# Editing a minibinder against Protein yippee-like

Target, Protein yippee-like from Eumetazoa: MVVRGYSATVSWELWTSRSPLIGPRMGRIFLEHIGGARLFSCASCDTVLTNRNELISTRFTGATGRAFLFNKVVNLNYSEVQDRVMLTGRHMVRDVSCKNCDTKLGWIYEFATEESQRYKEGRVILERALVTESDGIEEHMGN

Starting binder: MIDWKYYLKLSKELLEAVKKSDFEKASFKLSKINEVDPEIRGAIGIEQDEDEDYVWLYLDDGGEIRITKKKAIKRAKDLIEYAEEKIKKEQ

Predicted structure:
Amino acid sequence: MVVRGYSATVSWELWTSRSPLIGPRMGRIFLEHIGGARLFSCASCDTVLTNRNELISTRFTGATGRAFLFNKVVNLNYSEVQDRVMLTGRHMVRDVSCKNCDTKLGWIYEFATEESQRYKEGRVILERALVTESDGIEEHMGN
Amino acid sequence: MIDWKYYLKLSKELLEAVKKSDFEKASFKLSKINEVDPEIRGAIGIEQDEDEDYVWLYLDDGGEIRITKKKAIKRAKDLIEYAEEKIKKEQ
Repeated sequence: MVVRGYSATVSWELWTSRSPLIGPRMGRIFLEHIGGARLFSCASCDTVLTNRNELISTRFTGATGRAFLFNKVVNLNYSEVQDRVMLTGRHMVRDVSCKNCDTKLGWIYEFATEESQRYKEGRVILERALVTESDGIEEHMGN
Repeated sequence: MIDWKYYLKLSKELLEAVKKSDFEKASFKLSKINEVDPEIRGAIGIEQDEDEDYVWLYLDDGGEIRITKKKAIKRAKDLIEYAEEKIKKEQ
């Protein structure tokens, strides 16, 4: 709805908010919901990051010990790209951190020069010590 | 936070071990490199293949790949250059 000098067309944009104030909350963070059962969340702030269906491998290692490779993870911030050189070839990665609390959680593989390593591209490592796994089904059913 | 000067020293020792086909020592130096930069390791061991022109790299995901010894030498040299570049950027 518009008023004063405005059209009388009402469209409460509602929500969506269209009031000019939307999104104006400085610092507001919009988080995605990934769904699924057996969730993995940021250990510091409980933001949901991924689920067990996205888990590809538990055999990786990071700075805090065991690390997990996931196909898809949400609610992350990404660093600048970094080159990493290994006996298995050159990789390009970015650090990933929790979008809500900014705790570093692992990295994403952007590119690998060797074909045997390309299966990692686009996939995210989360360090086991930095996430919490739900043991059961978490339903987002609204109660 | 990564001690790139120590990484460089280890990478040079790894290269010499690979050139001499001392793969026990090469694997030990590789394990030390992985302690210095534990976040992304790639290879966790290296062993001689039956064909002396080849080696096996054992990977942190449980896999293994076979490469030529010449390629292994090149890759060890690449680690040296990588550490040198990192040291230069810290200056």

Every structure and binding effect described here is a computational prediction, not a measurement.

## R41N, L59H and R75H

When R41N, L59H and R75H are introduced into the starting design, predicted binding declines sharply. In the starting binder, R75 on helix 3 hydrogen-bonds to the backbone of target L87 and forms a salt bridge with target E114. Binder R41 rests on target T61, while binder L59 grazes target T88 and Q117. The mutant cannot be placed reliably, perhaps partly because histidine lacks arginine's reach and dependable charge. The starting design stays.

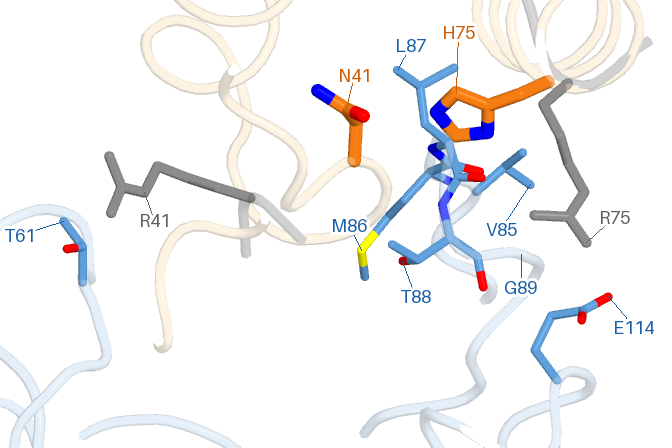
R75H and R41N are overlaid on the earlier pose, with old side chains gray, new ones orange and target residues, including T61, L87 and E114, blue. Only one of the repeated predictions is pictured each time, with dashes for its possible hydrogen bonds; a bond that most other predictions lack is treated as absent in the text.

## P38K, I40F and G42Q

Predicted engagement of the target intensifies with P38K, I40F and G42Q, all in one binder loop. F40 covers the same target residues as isoleucine (R84, M86, V93 and W107), and its ring may fill this largely hydrophobic patch better. Where glycine made only glancing contact, Q42 lies against target M86 and hydrogen-bonds to the target backbone at V85 and L87. Binder K38 touches target A63 less than proline did. No single edit can take the credit, and all three carry forward.

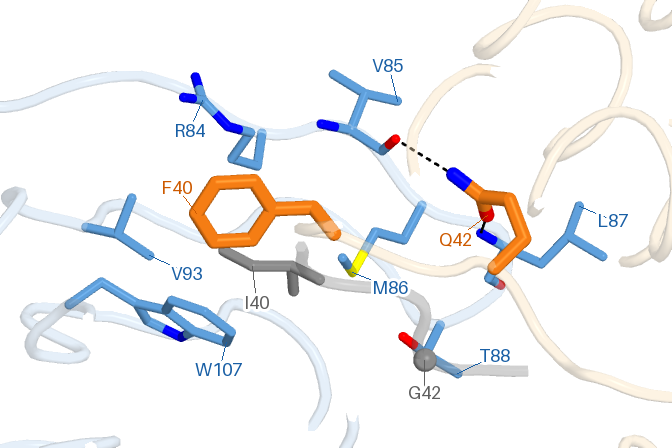
I40F and G42Q are shown with target R84, V85, M86, L87, V93 and W107.

## R75I and D78S

The R75I, D78S mutant falls far short of the best design so far in predicted binding, and its placement is uncertain. Binder D78 only skims target V85, so R75I is the likelier cause: isoleucine's side chain can neither pair with target E114 nor hydrogen-bond to the backbone of target L87. Neither edit is kept.

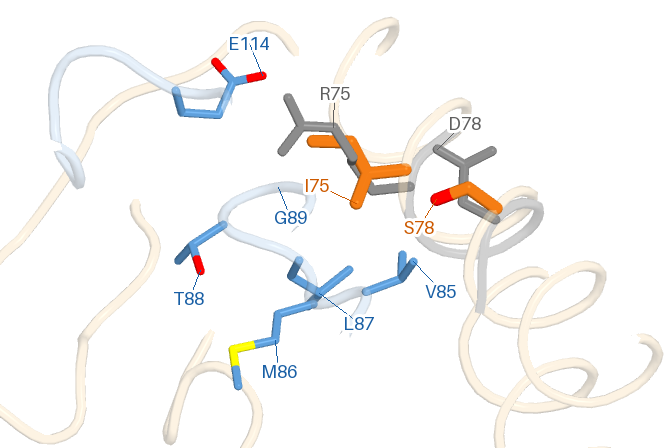
R75I and D78S appear beside target V85, L87 and E114.

## E39L, F40S and D60I

For E39L, F40S and D60I, the direction of predicted binding is steeply downward, and the edits are dropped. No dependable complex emerges. A small, polar serine at binder position 40 would probably leave target V93 and W107 poorly covered. The binder also gives up the charge of E39, which paired with target K104, whereas its D60 had little contact to lose.

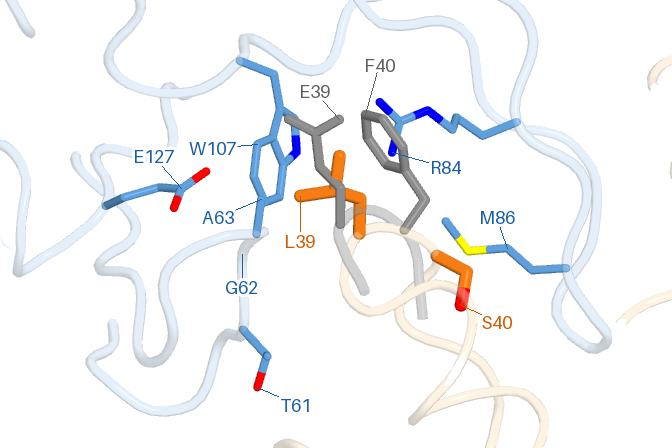
E39L and F40S are drawn with target R84, M86, W107 and E127.

## F40I, D60N and R75K

In this model, F40I, D60N and R75K appear to leave the binder much worse at binding, with no trustworthy pose, and are discarded. Isoleucine at binder position 40 packed against the target in the starting design, so that reversion seems an incomplete explanation. Binder K75 keeps the positive charge but may be unable to span the target's L87 backbone and E114 as arginine's broad guanidinium group does.

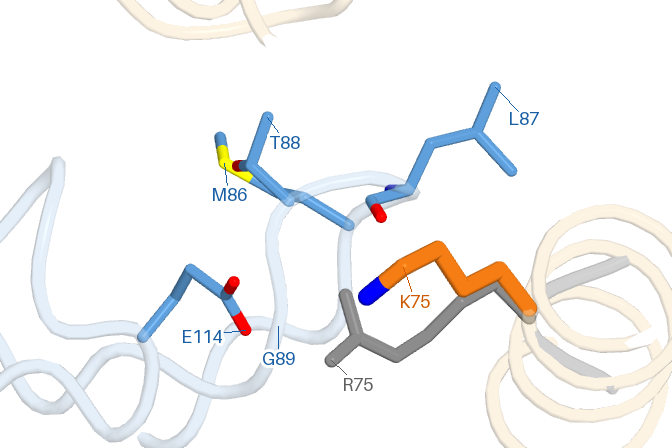
R75K is superimposed on the earlier pose near target L87 and E114.

## E39Q and I65V

With E39Q and I65V, predicted affinity improves. Binder E39 paired with target K104 but also sat close to the target's acidic D95 and E127. Neutral Q39 still rests on target W107 and now hydrogen-bonds to D95, so relief of repulsion plausibly outweighs the lost salt bridge. On binder strand 3, V65 gives up isoleucine's packing against target T88, with an effect that cannot be separated. Both edits join the best design so far.

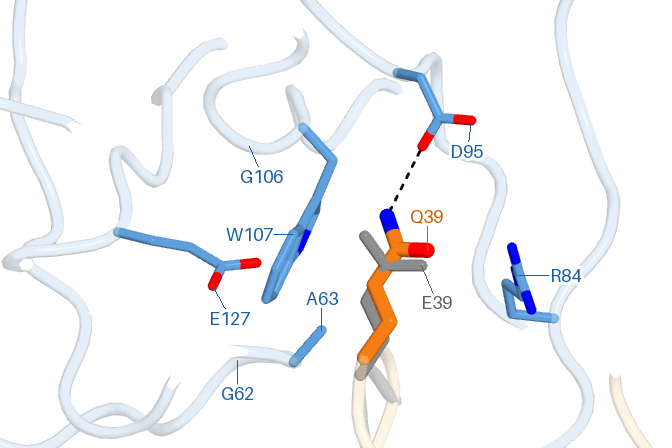
E39Q is shown among target D95, W107 and E127.

## L30F, D61A and R75V

When L30F, D61A and R75V enter the best design so far, modelled binding drops steeply, and none is retained. The mutant has no reliable pose, leaving only the old contacts as clues. Binder D61 lay against target F60 and hydrogen-bonded to target Y119, a bond alanine's side chain cannot make. Valine likewise lacks the polar group of binder R75, and phenylalanine at binder position 30 may crowd target L87.

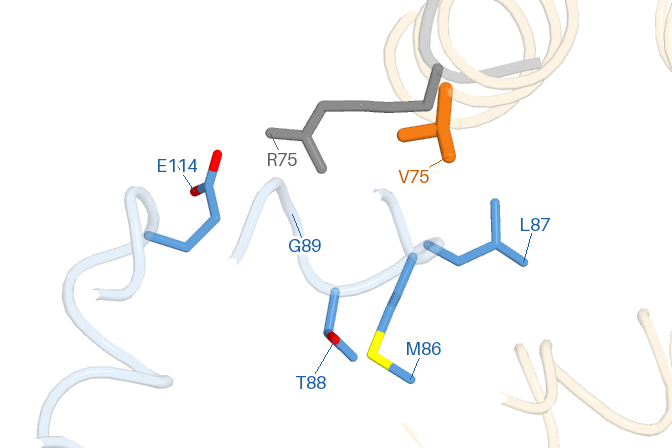
R75V appears with target L87, G89 and E114.

## F40M, L59Q and D61W

Predicted engagement wanes greatly with F40M, L59Q and D61W, which are set aside. The binder loses the ring that lay on target R84, V93 and W107, the leucine against target T88, and the aspartate bonded to target Y119. Any of these could matter, and the new complex is too uncertain to say which.

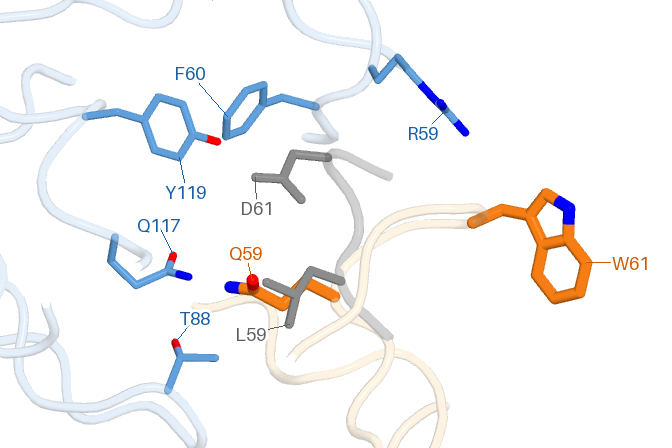
D61W and L59Q are overlaid on the earlier pose beside target F60, T88 and Y119.

## D61Y, R75N and Y82K

The D61Y, R75N, Y82K mutant is predicted to underperform the best design so far by a wide margin and is not adopted. Binder N75 still hydrogen-bonds to the backbone of target L87, but the salt bridge to target E114 is gone. Binder L59 and L79 also lose their packing on target T88 and L87, respectively. New polar contacts, from binder Y61 to target Q117 and binder K82 to target D83, apparently do not compensate.

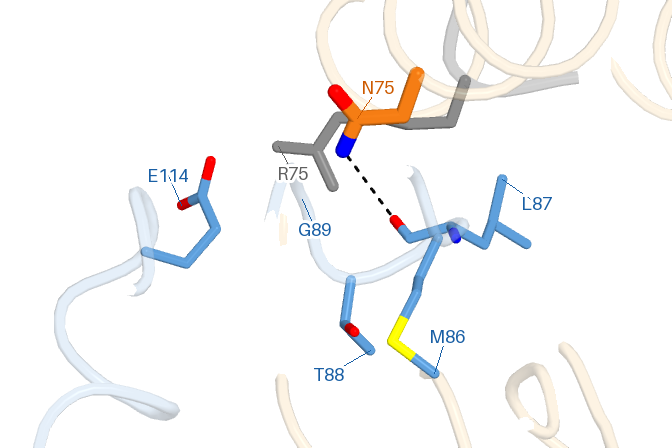
R75N is drawn with target L87, T88 and E114.

## R41K, W56T and Y82W

For R41K, W56T and Y82W, predicted binding moves upward, and all three carry forward. The contacts do little to explain why. Binder K41 rests on target T61 as arginine did, binder position 56 has no steady contact before or after, and binder L79 loses packing on target M86 and L87. On helix 3, W82 meets target R84 and V85 as tyrosine did, though its larger ring may cover them better.

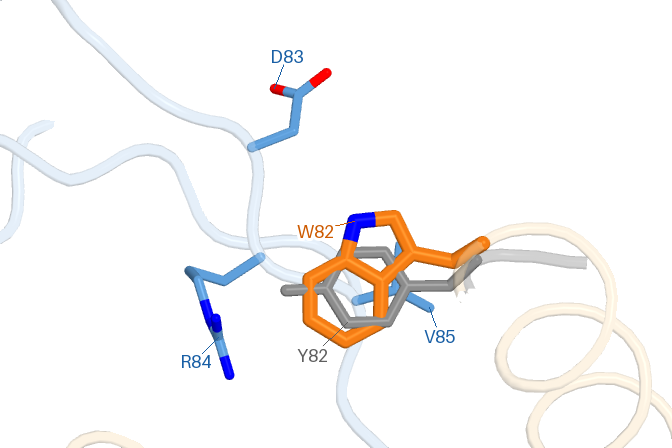
Y82W is shown beside target D83, R84 and V85.

## F40Y and K41H

In this model, F40Y and K41H leave the binder far poorer at binding, and both are dropped. Tyrosine adds only a hydroxyl to binder F40, but that group may be costly to bury against target V93 and W107. With the pose unresolved, replacing the lysine beside target T61 remains another possible cause.

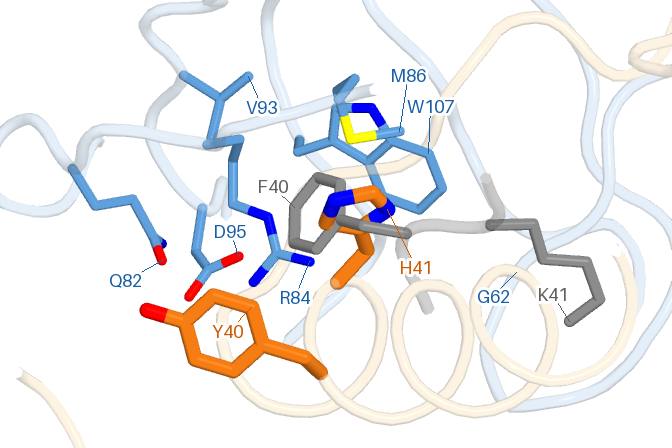
F40Y and K41H are laid over the earlier pose with target G62, R84, V93 and W107.

## W4E, F40Q and Q42Y

With W4E, F40Q and Q42Y, computed affinity worsens greatly, and the best design so far stands. No convincing pose is found. Glutamine is probably too polar to replace binder F40, and a rigid tyrosine may not reproduce the bonds from binder Q42 to the target backbone. Binder W4 only brushed target R84.

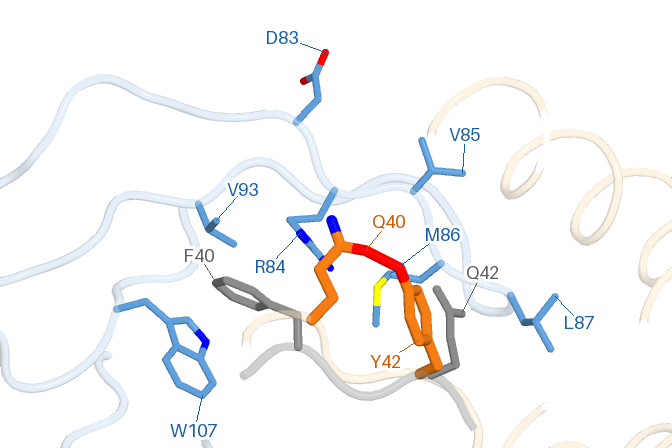
F40Q and Q42Y are superimposed on the earlier pose near target V85, L87, V93 and W107.

## V65N, A76L and W82I

When V65N, A76L and W82I are introduced, predicted binding declines sharply, so none is kept. Binder I82 contacts target D83 in place of R84 and V85, consistent with that surface preferring a broad ring. Binder L76 gains contact with target L87 while binder L14 loses it, suggesting that extra bulk displaces existing packing. Binder N65 remains peripheral.

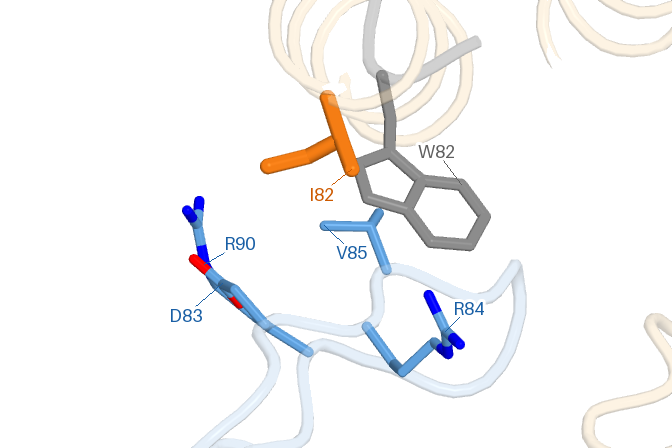
W82I appears with target D83, R84, V85 and R90.

## D37Y, Q42L and W82N

Modelled engagement falls away steeply with D37Y, Q42L and W82N, which are discarded. The mutant cannot be positioned with confidence, and each edit removes something plausibly useful: the charge that pairs binder D37 with target R84, the amide that links binder Q42 to the target backbone, and the ring covering target R84 and V85.

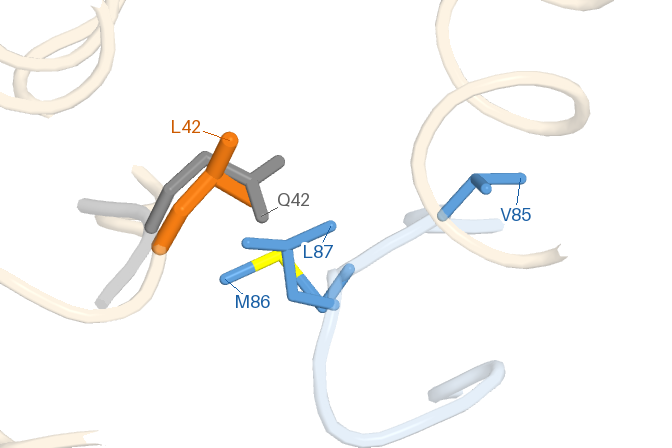
Q42L is overlaid on the earlier pose beside target V85, M86 and L87.

## Q39V and D78E

The Q39V, D78E mutant lags far behind the best design so far in predicted binding and is not retained. Binder V39 touches target A63 and W107 but cannot hydrogen-bond to target D95, and binder D60 loses a bond to the backbone of target T61. Binder position 78 only skims target V85 either way, which points tentatively to Q39V.

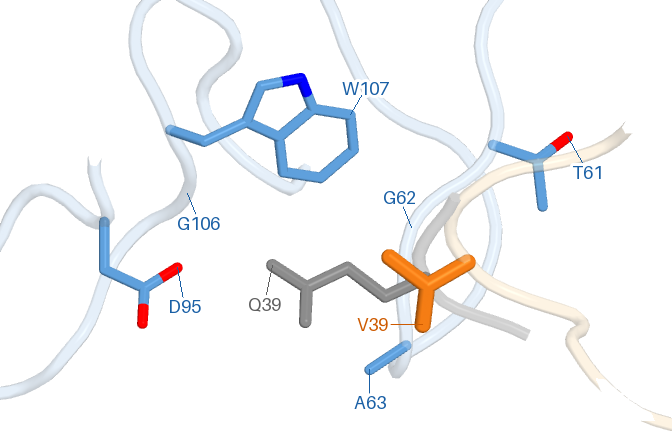
Q39V is drawn among target A63, D95 and W107.

## L14I, K38W and L57Y

For L14I, K38W and L57Y, predicted binding heads sharply downward, and the edits are dropped. Binder W38 spreads across target T61 through G65, and binder Y57 adds contact with target T88. However, binder I14 withdraws from target L87, binder L59 leaves target T88, and binder D60 loses a hydrogen bond to target T61. The added bulk may unsettle contacts worth more than those it creates.

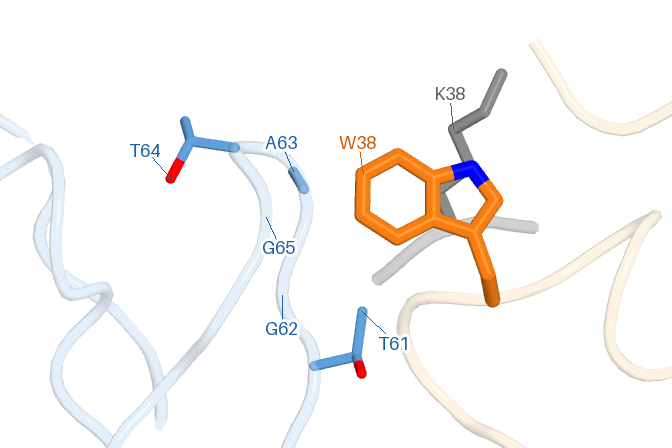
K38W is shown alongside target T61 through G65.

## K38L, L59I and A76E

In this model, K38L, L59I and A76E appear to weaken binding greatly, and none carries forward. Binder L38 gains packing on target A63, and binder I59 shifts from target T88 to L87. Meanwhile, binder L14 and L30 lose hold of that leucine, and binder E76 finds no steady partner. A charge so near this hydrophobic cluster may disturb it, as may the altered branching of I59.

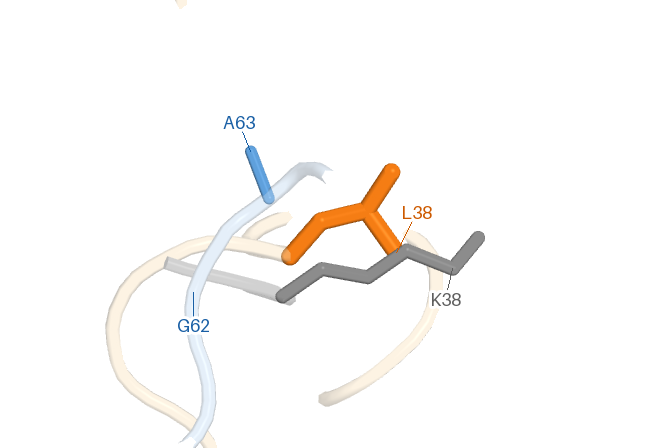
K38L appears beside target G62 and A63.

## Q42G and W82Y

With the reversions Q42G and W82Y, predicted affinity worsens, plainly but not drastically, and neither is kept. Binder G42 lacks the hydrogen bonds to the target backbone at V85 and L87. Binder Y82 still covers target R84 and V85 and adds a hydrogen bond to R84, but binder D37 loses its salt bridge there. The result supports Q42 and W82 as a pair without separating them.

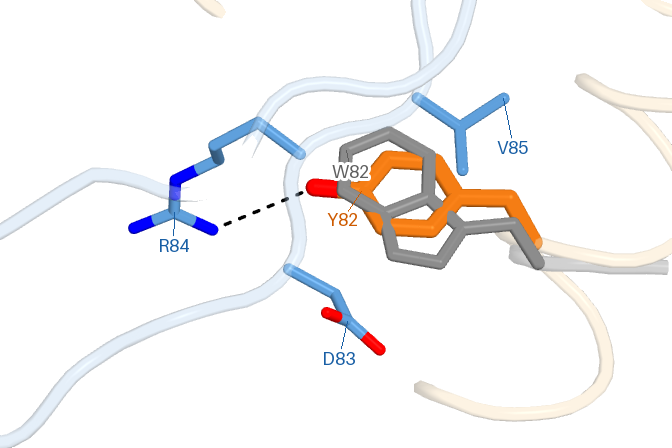
W82Y is drawn with target D83, R84 and V85.

## The final design

The best design overall carries P38K, E39Q, I40F, R41K, G42Q, W56T, I65V and Y82W. It is predicted to bind far better than the starting design, and its interface is modelled with confidence.

Final binder: MIDWKYYLKLSKELLEAVKKSDFEKASFKLSKINEVDKQFKQAIGIEQDEDEDYVTLYLDDGGEVRITKKKAIKRAKDLIEWAEEKIKKEQ

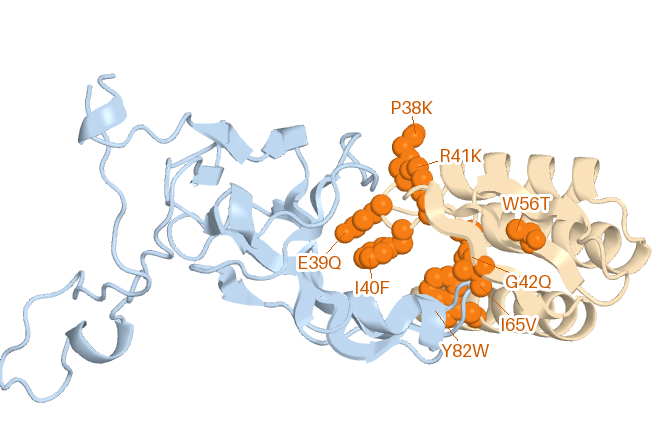
The whole final complex shows the target in pale blue, the binder in pale orange and side chains that differ from the start as orange spheres.

## What this target wants from a binder

Every mutant combines edits, so preferences at single positions are inferences. The predictions favor surrounding target L87 with the binder's hydrophobic L14, L30 and L57, with binder L59 against target T88. They also favor hydrogen bonds to the backbone of this target segment, from binder Q42 and R75. The arginine additionally pairs with target E114, and every mutant replacing it fares far worse, even with lysine.

In the binder loop, the predictions favor phenylalanine at position 40 against target R84, V93 and W107, and a neutral amide at position 39 beside target D95. Binder position 82 suits an aromatic ring over target R84 and V85. Polar contacts complete the interface, with binder D37, D60, D61 and K71 meeting target R84, T61, Y119 and E114, respectively.

The predictions argue against an acid near target D95 and E127, against swapping binder Q39, Q42 or R75 for hydrophobic residues, and against added bulk or buried charge around target L87. Gaining contacts at the edge does not appear to repay disturbing this core.